Interviewer: The target is a BON domain-containing protein, with this sequence: MSARRTGALLAAGVALLLMPGTAPAQSGAPPCKDALITRIVEARLAADREIGQFRIDVTTSDCVVTLRGCVESREQAKKAKELAKRLIKVKVKNELKVCTIAPRKPGTRSHRS

The starting binder is a nanobody, numbered sequentially along its chain: EVQLVESGGGLVQPGGSLTLSCAASGFTISGYYLAWYRQAPGKKRELVAGVYTSLTLHYMDSVKGRFTISRDNAKNSVYLQMNSLRAEDTAVYYCAADNVLRYDFDYWGQGTLVTVSS

Predicted starting complex, target first:
Amino acid sequence: MSARRTGALLAAGVALLLMPGTAPAQSGAPPCKDALITRIVEARLAADREIGQFRIDVTTSDCVVTLRGCVESREQAKKAKELAKRLIKVKVKNELKVCTIAPRKPGTRSHRS
Amino acid sequence: EVQLVESGGGLVQPGGSLTLSCAASGFTISGYYLAWYRQAPGKKRELVAGVYTSLTLHYMDSVKGRFTISRDNAKNSVYLQMNSLRAEDTAVYYCAADNVLRYDFDYWGQGTLVTVSS
């Protein structure tokens, strides 16, 4: 059985770019995979020993990531934004708040210490 | 010009191991979500494992603890180490690269057959 080249060379996307009579970028195809971006950022935040303890809500819309929830210091809020920005080149809106008692994730793989 | 070239498939006995490799050319994998999918005869293609940079994003439940996805940016390659193979792991395995920021630049390999049989 002979190996075949990837189907990623399907010119369907290129064909959409070749329709000059209309605004071709308005075919409804999203510019970013927002759901995948959310999963990537969630995984990065969860992997950090300090930030991963907090329940941070991550949403992505039109390539813009928004972080919401509570952390316990301004440095932690800044760090969470930095972790996301360094990982993937998208705009990150930091809506984290400094809360006296920030909710912790239940059952993290690390013990309470 | 862009290629994903899979290798390492073959016939193996239950309990055995295989390493699948996927070498990319024509683009740099460092900015891509890399994944292995598999499709057994008569079944839908299913996501086996995925990685973005050094972050493992997914293992399907039936392969956790047995399969490990990894990447080597210097060799522009992604790997799937498959241990403790079972008959139900028999499938064509596909490598995929997904440009997270641009929907129309997803790449797929042609697949490599893994057969687990006595």

Designer: Every structure and effect here is predicted, and none comes from measurement.

Interviewer: In the first trial, is Thr56Val + Asp98Leu predicted to improve the binder's fit to the target?

Designer: Yes, predicted binding improves, and this becomes the running best. Binder position 56 makes no lasting contact either way. In CDR3, Leu98 gives up the aspartate's salt bridge to the target's Lys33, but nearby backbone bonds rearrange: Asn99 and Leu101 now hydrogen-bond to that lysine in place of Val100. That may compensate, though neither replacement can be credited alone.

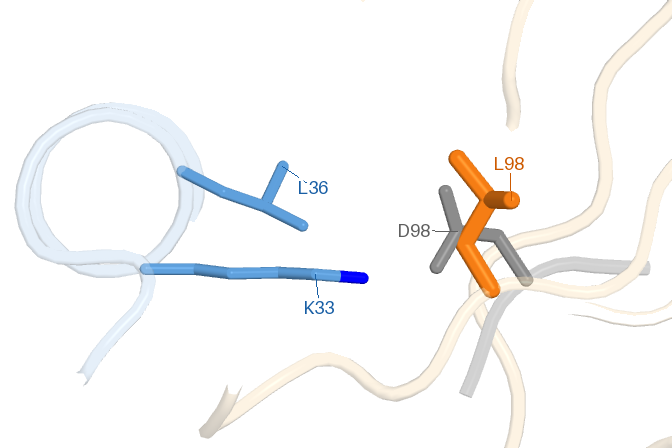
Asp98Leu is shown with the old side chain in gray, the new one in orange, and target residues Lys33 and Leu36 in blue. Throughout, dashed lines are the polar contacts of just the one model drawn; the description keeps to bonds found in a majority of the models.

Interviewer: Does Tyr52His + Leu57Trp make this a weaker binder?

Designer: No, predicted binding is about the same, and the running best stays. His52 only grazes the target's Leu87, where tyrosine lay against both Ile40 and Leu87. The pose shifts, and Trp57 covers the target's Leu36 and Ile40, so one ring may recover the hydrophobic contact that the other loses.

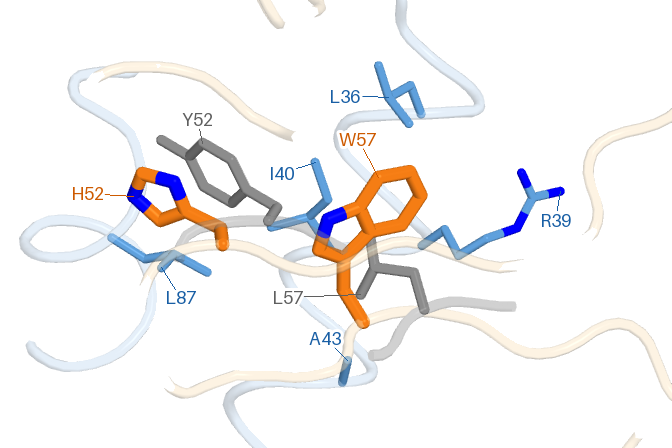
Tyr52His + Leu57Trp appears with target residues Leu36, Arg39, Ile40 and Leu87.

Interviewer: Is Tyr33Arg + Val100Thr expected to increase affinity?

Designer: No, a large decrease is expected. The binder can no longer be placed reliably. Its Tyr33 rested on the target's Leu36, and its Val100 on Ile40 and Ile88. Charged or polar substitutes probably suit that greasy surface poorly, but their effects cannot be separated.

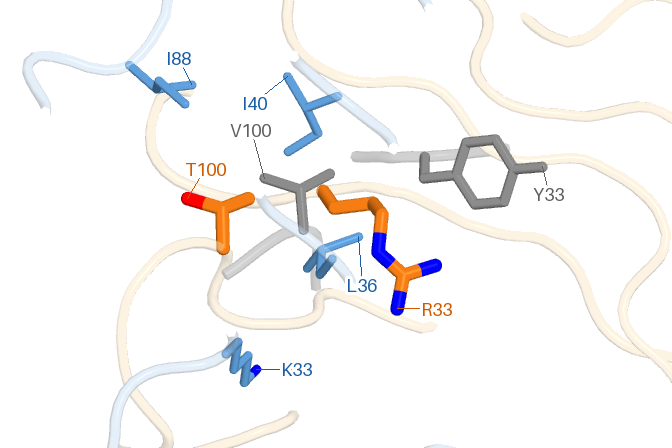
Tyr33Arg + Val100Thr is drawn with target residues Lys33, Leu36, Ile40 and Ile88.

Interviewer: Does Leu55Phe + Asp106Lys improve complementarity?

Designer: No, predicted binding is far worse, and the pose is uncertain. Leu55 sat against the target's Ala43, Arg44 and Leu87, where a rigid ring may fit badly. Asp106 formed a salt bridge with the target's Lys33, which a lysine could repel. Either replacement might be responsible.

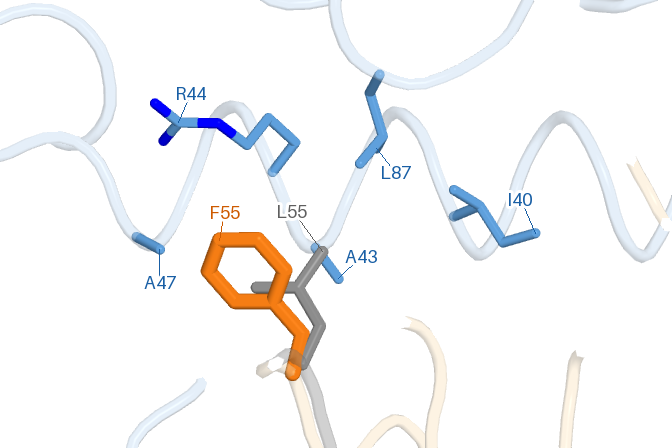
Leu55Phe is laid onto the earlier pose, near target residues Ala43, Arg44 and Leu87.

Interviewer: Does Leu57Glu weaken binding?

Designer: No, it is predicted to strengthen it, and this is the new running best. Leu57 touched the target's Ile40 and made a backbone hydrogen bond to Arg39. Glutamate keeps the Ile40 contact, lies along Arg39 and Ala43, and forms a salt bridge with that arginine. The binder's Tyr33 also gains a hydrogen bond to Arg39 and contact with Ile40. This lone replacement probably works by pairing a charge beside the hydrophobic patch.

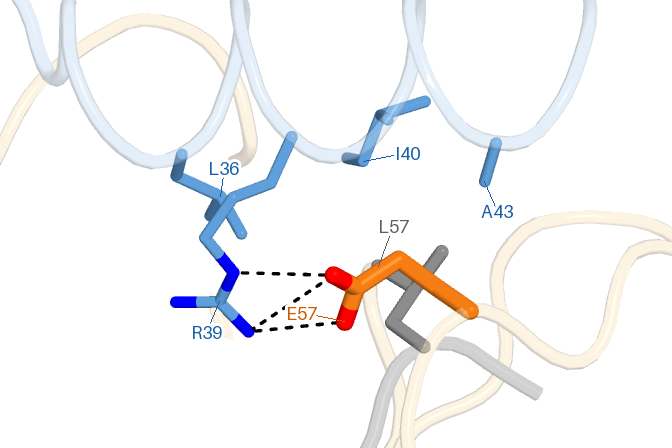
Leu57Glu is shown with target residues Leu36, Arg39, Ile40 and Ala43.

Interviewer: Is Asn99Asp + Arg102Val expected to raise affinity?

Designer: No real change is expected, so neither is kept. Asp99 retains the backbone hydrogen bond to the target's Lys33. Val102 loses a hydrogen bond to the target's Pro30 but still lies along Pro30, Pro31 and Cys32, suggesting that this loop does not require an arginine partner.

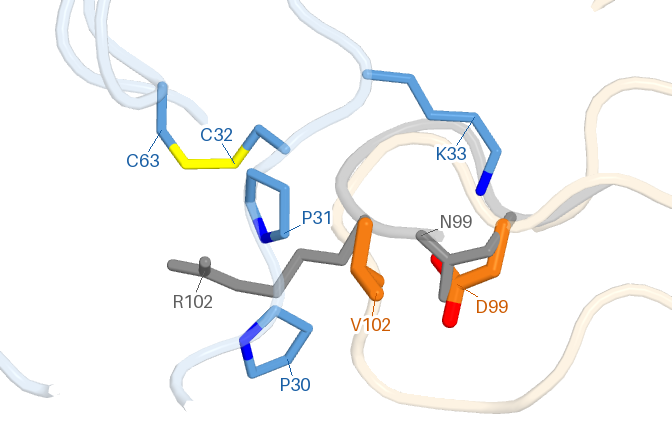
Asn99Asp + Arg102Val appears beside target residues Pro30, Pro31, Cys32 and Lys33.

Interviewer: Does Val100Met + Arg102Met give a better interface?

Designer: No, modelled binding worsens. In a shifted pose, Met100 reaches the target's Leu36, Ile37 and Ile88 as well as Ile40. However, Met102 holds only the target's Cys32, and binder Tyr103 loses its backbone bond to Pro31. The looser hold on that loop may outweigh the added hydrophobic contact.

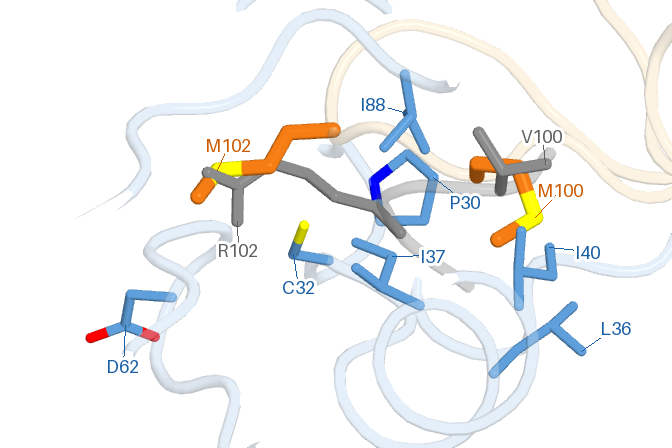
Val100Met + Arg102Met is shown with the old binder laid onto the new pose, near target residues Pro30, Cys32, Leu36 and Ile40.

Interviewer: Does Asn99Asp + Tyr103Pro make the binder weaker?

Designer: No, computed binding is essentially unchanged, and the running best stands. Asp99 again keeps its backbone bond. Pro103 still touches the target's Pro31, but has no amide hydrogen to donate to it and loses contact with Cys32 and Lys33. New contacts from binder Val100 to the target's Leu36 and Ile37 may offset this.

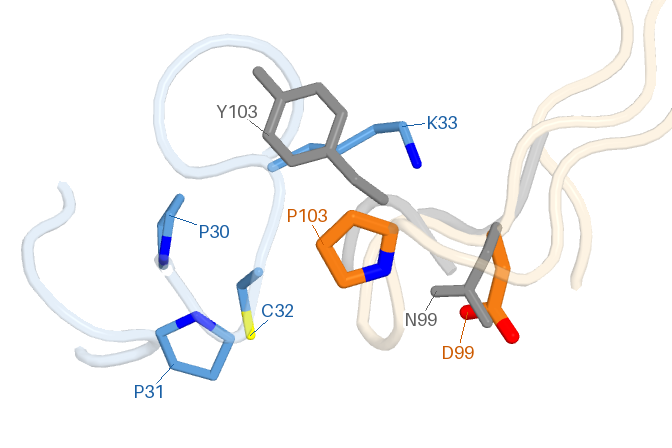
Asn99Asp + Tyr103Pro is drawn with target residues Pro30 through Lys33.

Interviewer: Should Tyr33Lys + Val100Tyr increase affinity?

Designer: No, a steep drop is expected, with no dependable pose. Lysine removes the ring that met the target's Leu36 and Ile40, along with the tyrosine's hydrogen bond to Arg39. Tyr100 may also be too bulky where valine met Ile40. The trial cannot tell these causes apart.

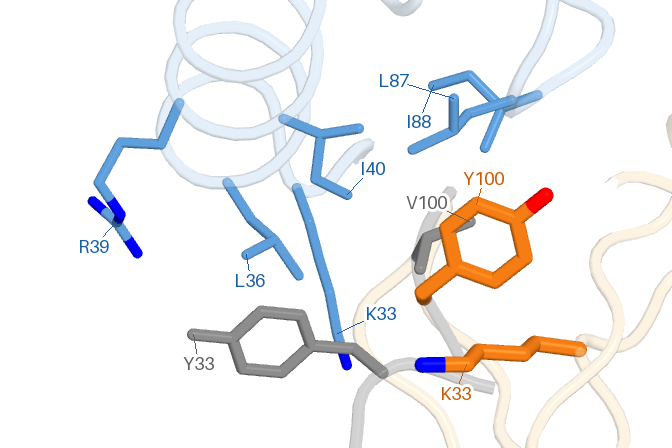
Tyr33Lys + Val100Tyr appears with target residues Leu36, Arg39, Ile40 and Ile88.

Interviewer: Does Tyr52Phe + Asp106Glu improve the fit?

Designer: No, predicted binding worsens greatly, and the binder's placement is unclear. Tyr52 lay against the target's Ile40 and Leu87, and Asp106 paired with its Lys33. The replacements preserve the ring and the charge, so those contacts do not readily explain the loss. The missing hydroxyl or the longer acid might matter.

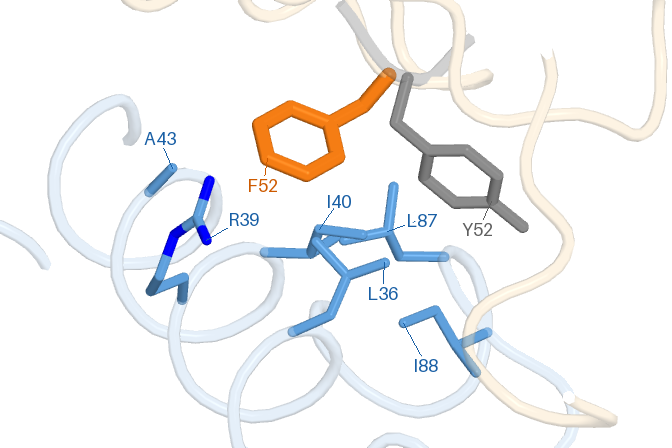
Tyr52Phe is laid onto the earlier pose, near target residues Ile40, Leu87 and Ile88.

Interviewer: Does Leu98Phe weaken the binder?

Designer: No, predicted binding stays about level, and leucine is retained. Phenylalanine lies against the target's Lys33 and Leu36, where leucine only brushed Lys33. Meanwhile, binder Val100 trades the target's Ile40 for Leu36 and Ile37, and Arg102 loses its bond to the target's Pro30. Gains and losses seem to cancel.

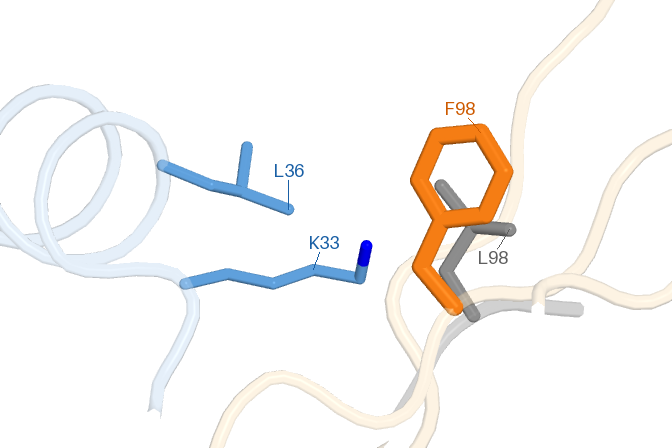
Leu98Phe is shown beside target residues Lys33 and Leu36.

Interviewer: Is Leu55Trp + Asn99Val expected to increase affinity?

Designer: No, a large decrease is expected. Trp55 meets the target's Arg44 and Ala47 instead of Ala43 and Arg44, and the pose moves. Val99 keeps its backbone bond to the target's Lys33, but binder Leu101 and Arg102 lose their hydrogen bonds to Lys33 and Pro30. The big ring may displace the binder, though valine could contribute.

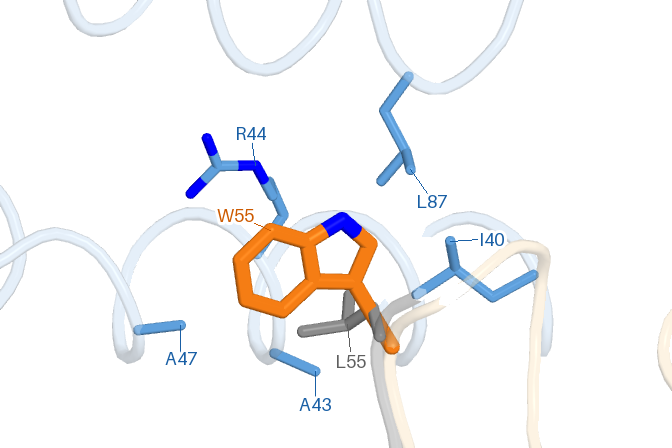
Leu55Trp appears with target residues Ala43, Arg44, Ala47 and Leu87.

Interviewer: Does Tyr103Asp improve complementarity?

Designer: No, modelled binding is about the same, so it is not kept. Tyrosine lay along the target's Pro31, Cys32 and Lys33, with a backbone bond to Pro31, whereas aspartate makes no persistent contact. Since this replacement comes alone, the tyrosine's contacts appear dispensable here.

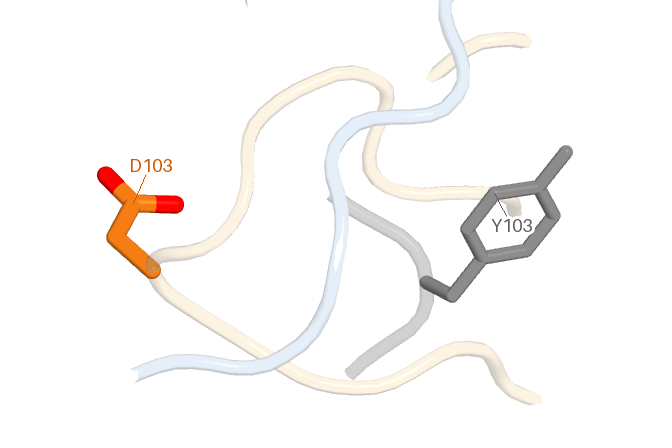
Tyr103Asp is shown with the old binder laid onto the new pose and no target residue close enough to draw.

Interviewer: Does Leu55Phe + Leu98Ala make this a weaker binder?

Designer: Yes, it is predicted to be far weaker, with no trustworthy pose. Leu98 only skimmed the target's Lys33, while Leu55 rested on its Ala43 and Arg44. Another poor result with an aromatic at binder position 55 points toward the ring, although each such trial includes a second replacement.

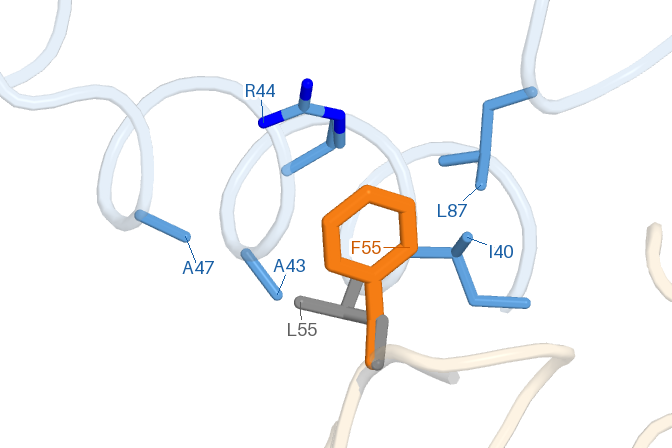
Leu55Phe is overlaid on the earlier pose, with target residues Ile40, Ala43, Arg44 and Ala47.

Interviewer: Should Asn99Asp + Asp106Trp raise affinity?

Designer: No, a sharp fall is expected, and the complex cannot be modelled reliably. Asn99 bonded to the target's Lys33 through its backbone, and aspartate there is tolerated in other pairings. Suspicion therefore falls on Trp106, which puts a bulky neutral ring in place of that lysine's salt-bridge partner.

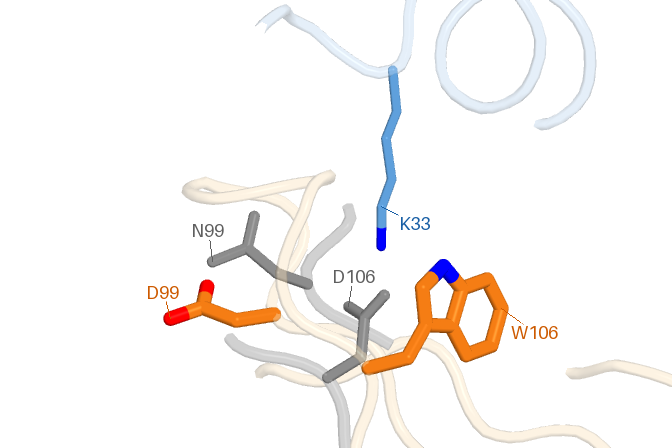
Asn99Asp + Asp106Trp is laid onto the earlier pose beside the target's Lys33.

Interviewer: Does Glu57Leu + Tyr103Gly improve the interface?

Designer: No, predicted binding worsens. Restoring leucine removes the salt bridge to the target's Arg39, and binder Tyr33 loses its hydrogen bond to that arginine too. Gly103 only brushes the target's Ala29 and Pro30. Given the earlier single replacements, losing glutamate is the likelier cause, though glycine may also loosen CDR3.

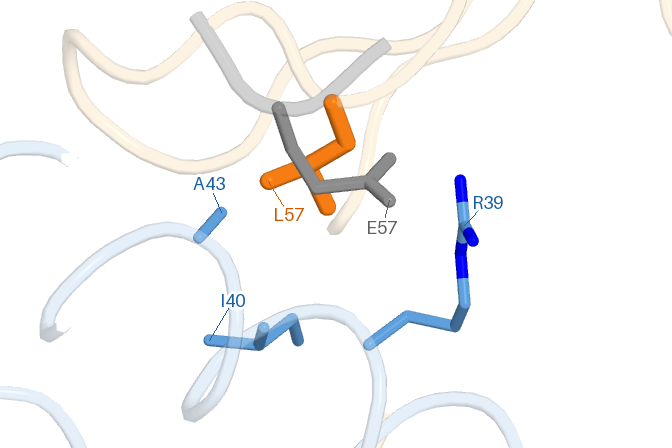
Glu57Leu is drawn with target residues Arg39, Ile40 and Ala43.

Interviewer: Does Tyr33Ile + Leu101Ile weaken binding?

Designer: Yes, predicted binding is much weaker, and no reliable pose emerges. In CDR1, Tyr33 covered the target's Leu36 and Ile40 and hydrogen-bonded to Arg39, a bond that isoleucine's side chain cannot make. Leu101 met the target's Ile37 and Ile88, where different branching may fit poorly. Losing Tyr33 again accompanies a large drop, which suggests it matters, though it is not replaced alone.

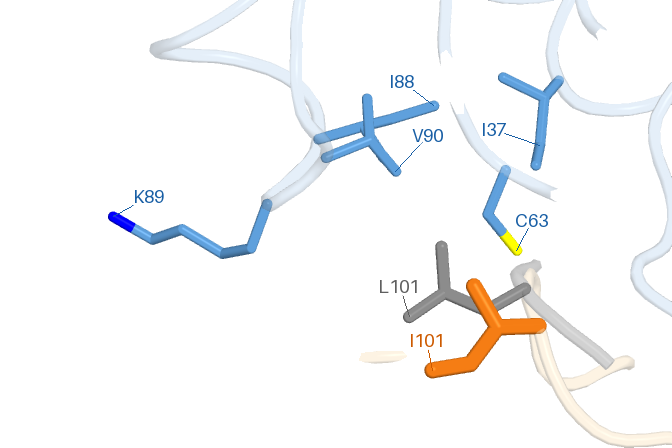
Leu101Ile is laid onto the earlier pose, near target residues Ile37, Ile88, Lys89 and Val90.

Interviewer: Is Val100Pro + Asp106Asn expected to increase affinity?

Designer: Yes, an increase is expected, and both enter the running best. The pose shifts, and Pro100 nestles against the target's Leu36, Ile40 and Ile88, where valine met only Ile40. It also takes over from binder Leu101 in bonding to the backbone of the target's Lys33. Asn106 holds that lysine by a hydrogen bond instead of a salt bridge. Proline may stiffen CDR3 in a useful shape while asparagine preserves aspartate's reach, but neither is tested alone.

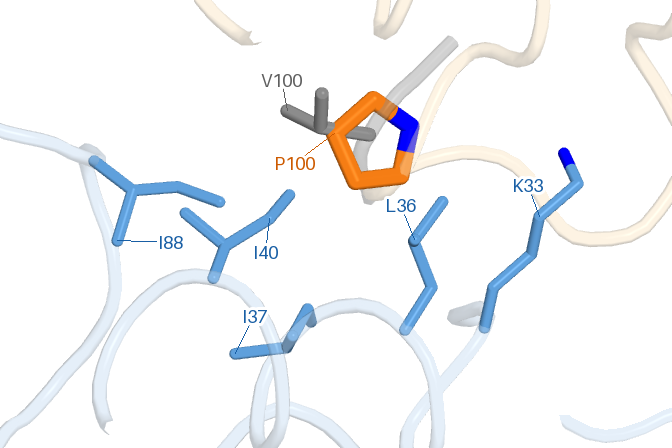
Val100Pro is shown with target residues Lys33, Leu36, Ile40 and Ile88.

Interviewer: Which design is best overall?

Designer: The one carrying Thr56Val + Leu57Glu + Asp98Leu + Val100Pro + Asp106Asn. It is predicted to bind far better than the start, with a confidently modelled interface. Its sequence is: EVQLVESGGGLVQPGGSLTLSCAASGFTISGYYLAWYRQAPGKKRELVAGVYTSLVEHYMDSVKGRFTISRDNAKNSVYLQMNSLRAEDTAVYYCAALNPLRYDFNYWGQGTLVTVSS

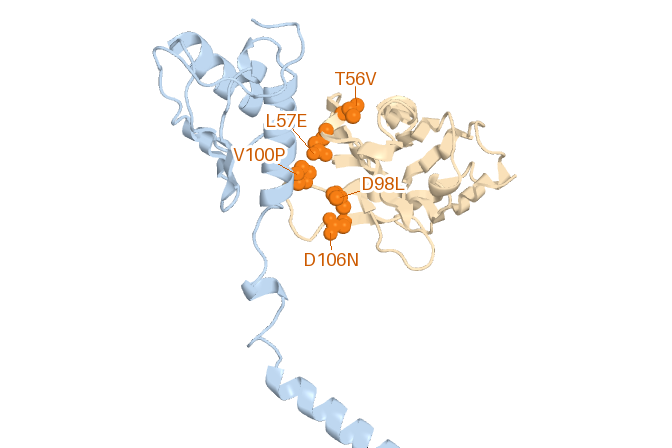
The whole final complex is shown with the target in pale blue, the binder in pale orange, and side chains that differ from the start as orange spheres.

Interviewer: What does this target want from a binder?

Designer: The predictions favor covering its hydrophobic patch of Leu36, Ile40, Leu87 and Ile88. The binder does that with tyrosines at 33 and 52, leucines at 55, 98 and 101, and a compact nonpolar residue such as proline at 100. They also favor partners for two positive charges at the patch's edge. The target's Arg39 takes a glutamate at binder position 57, the one gain traced to a single replacement. Its Lys33 takes hydrogen bonds from the CDR3 backbone and a short polar side chain, asparagine or aspartate, at binder position 106. Binder positions 99, 102 and 103 tolerate some variation.

The predictions argue against losing the binder's Tyr33, an aromatic at 55, a long, bulky or polar residue at 100, and a longer side chain at 106, although each of those warnings rests on paired replacements.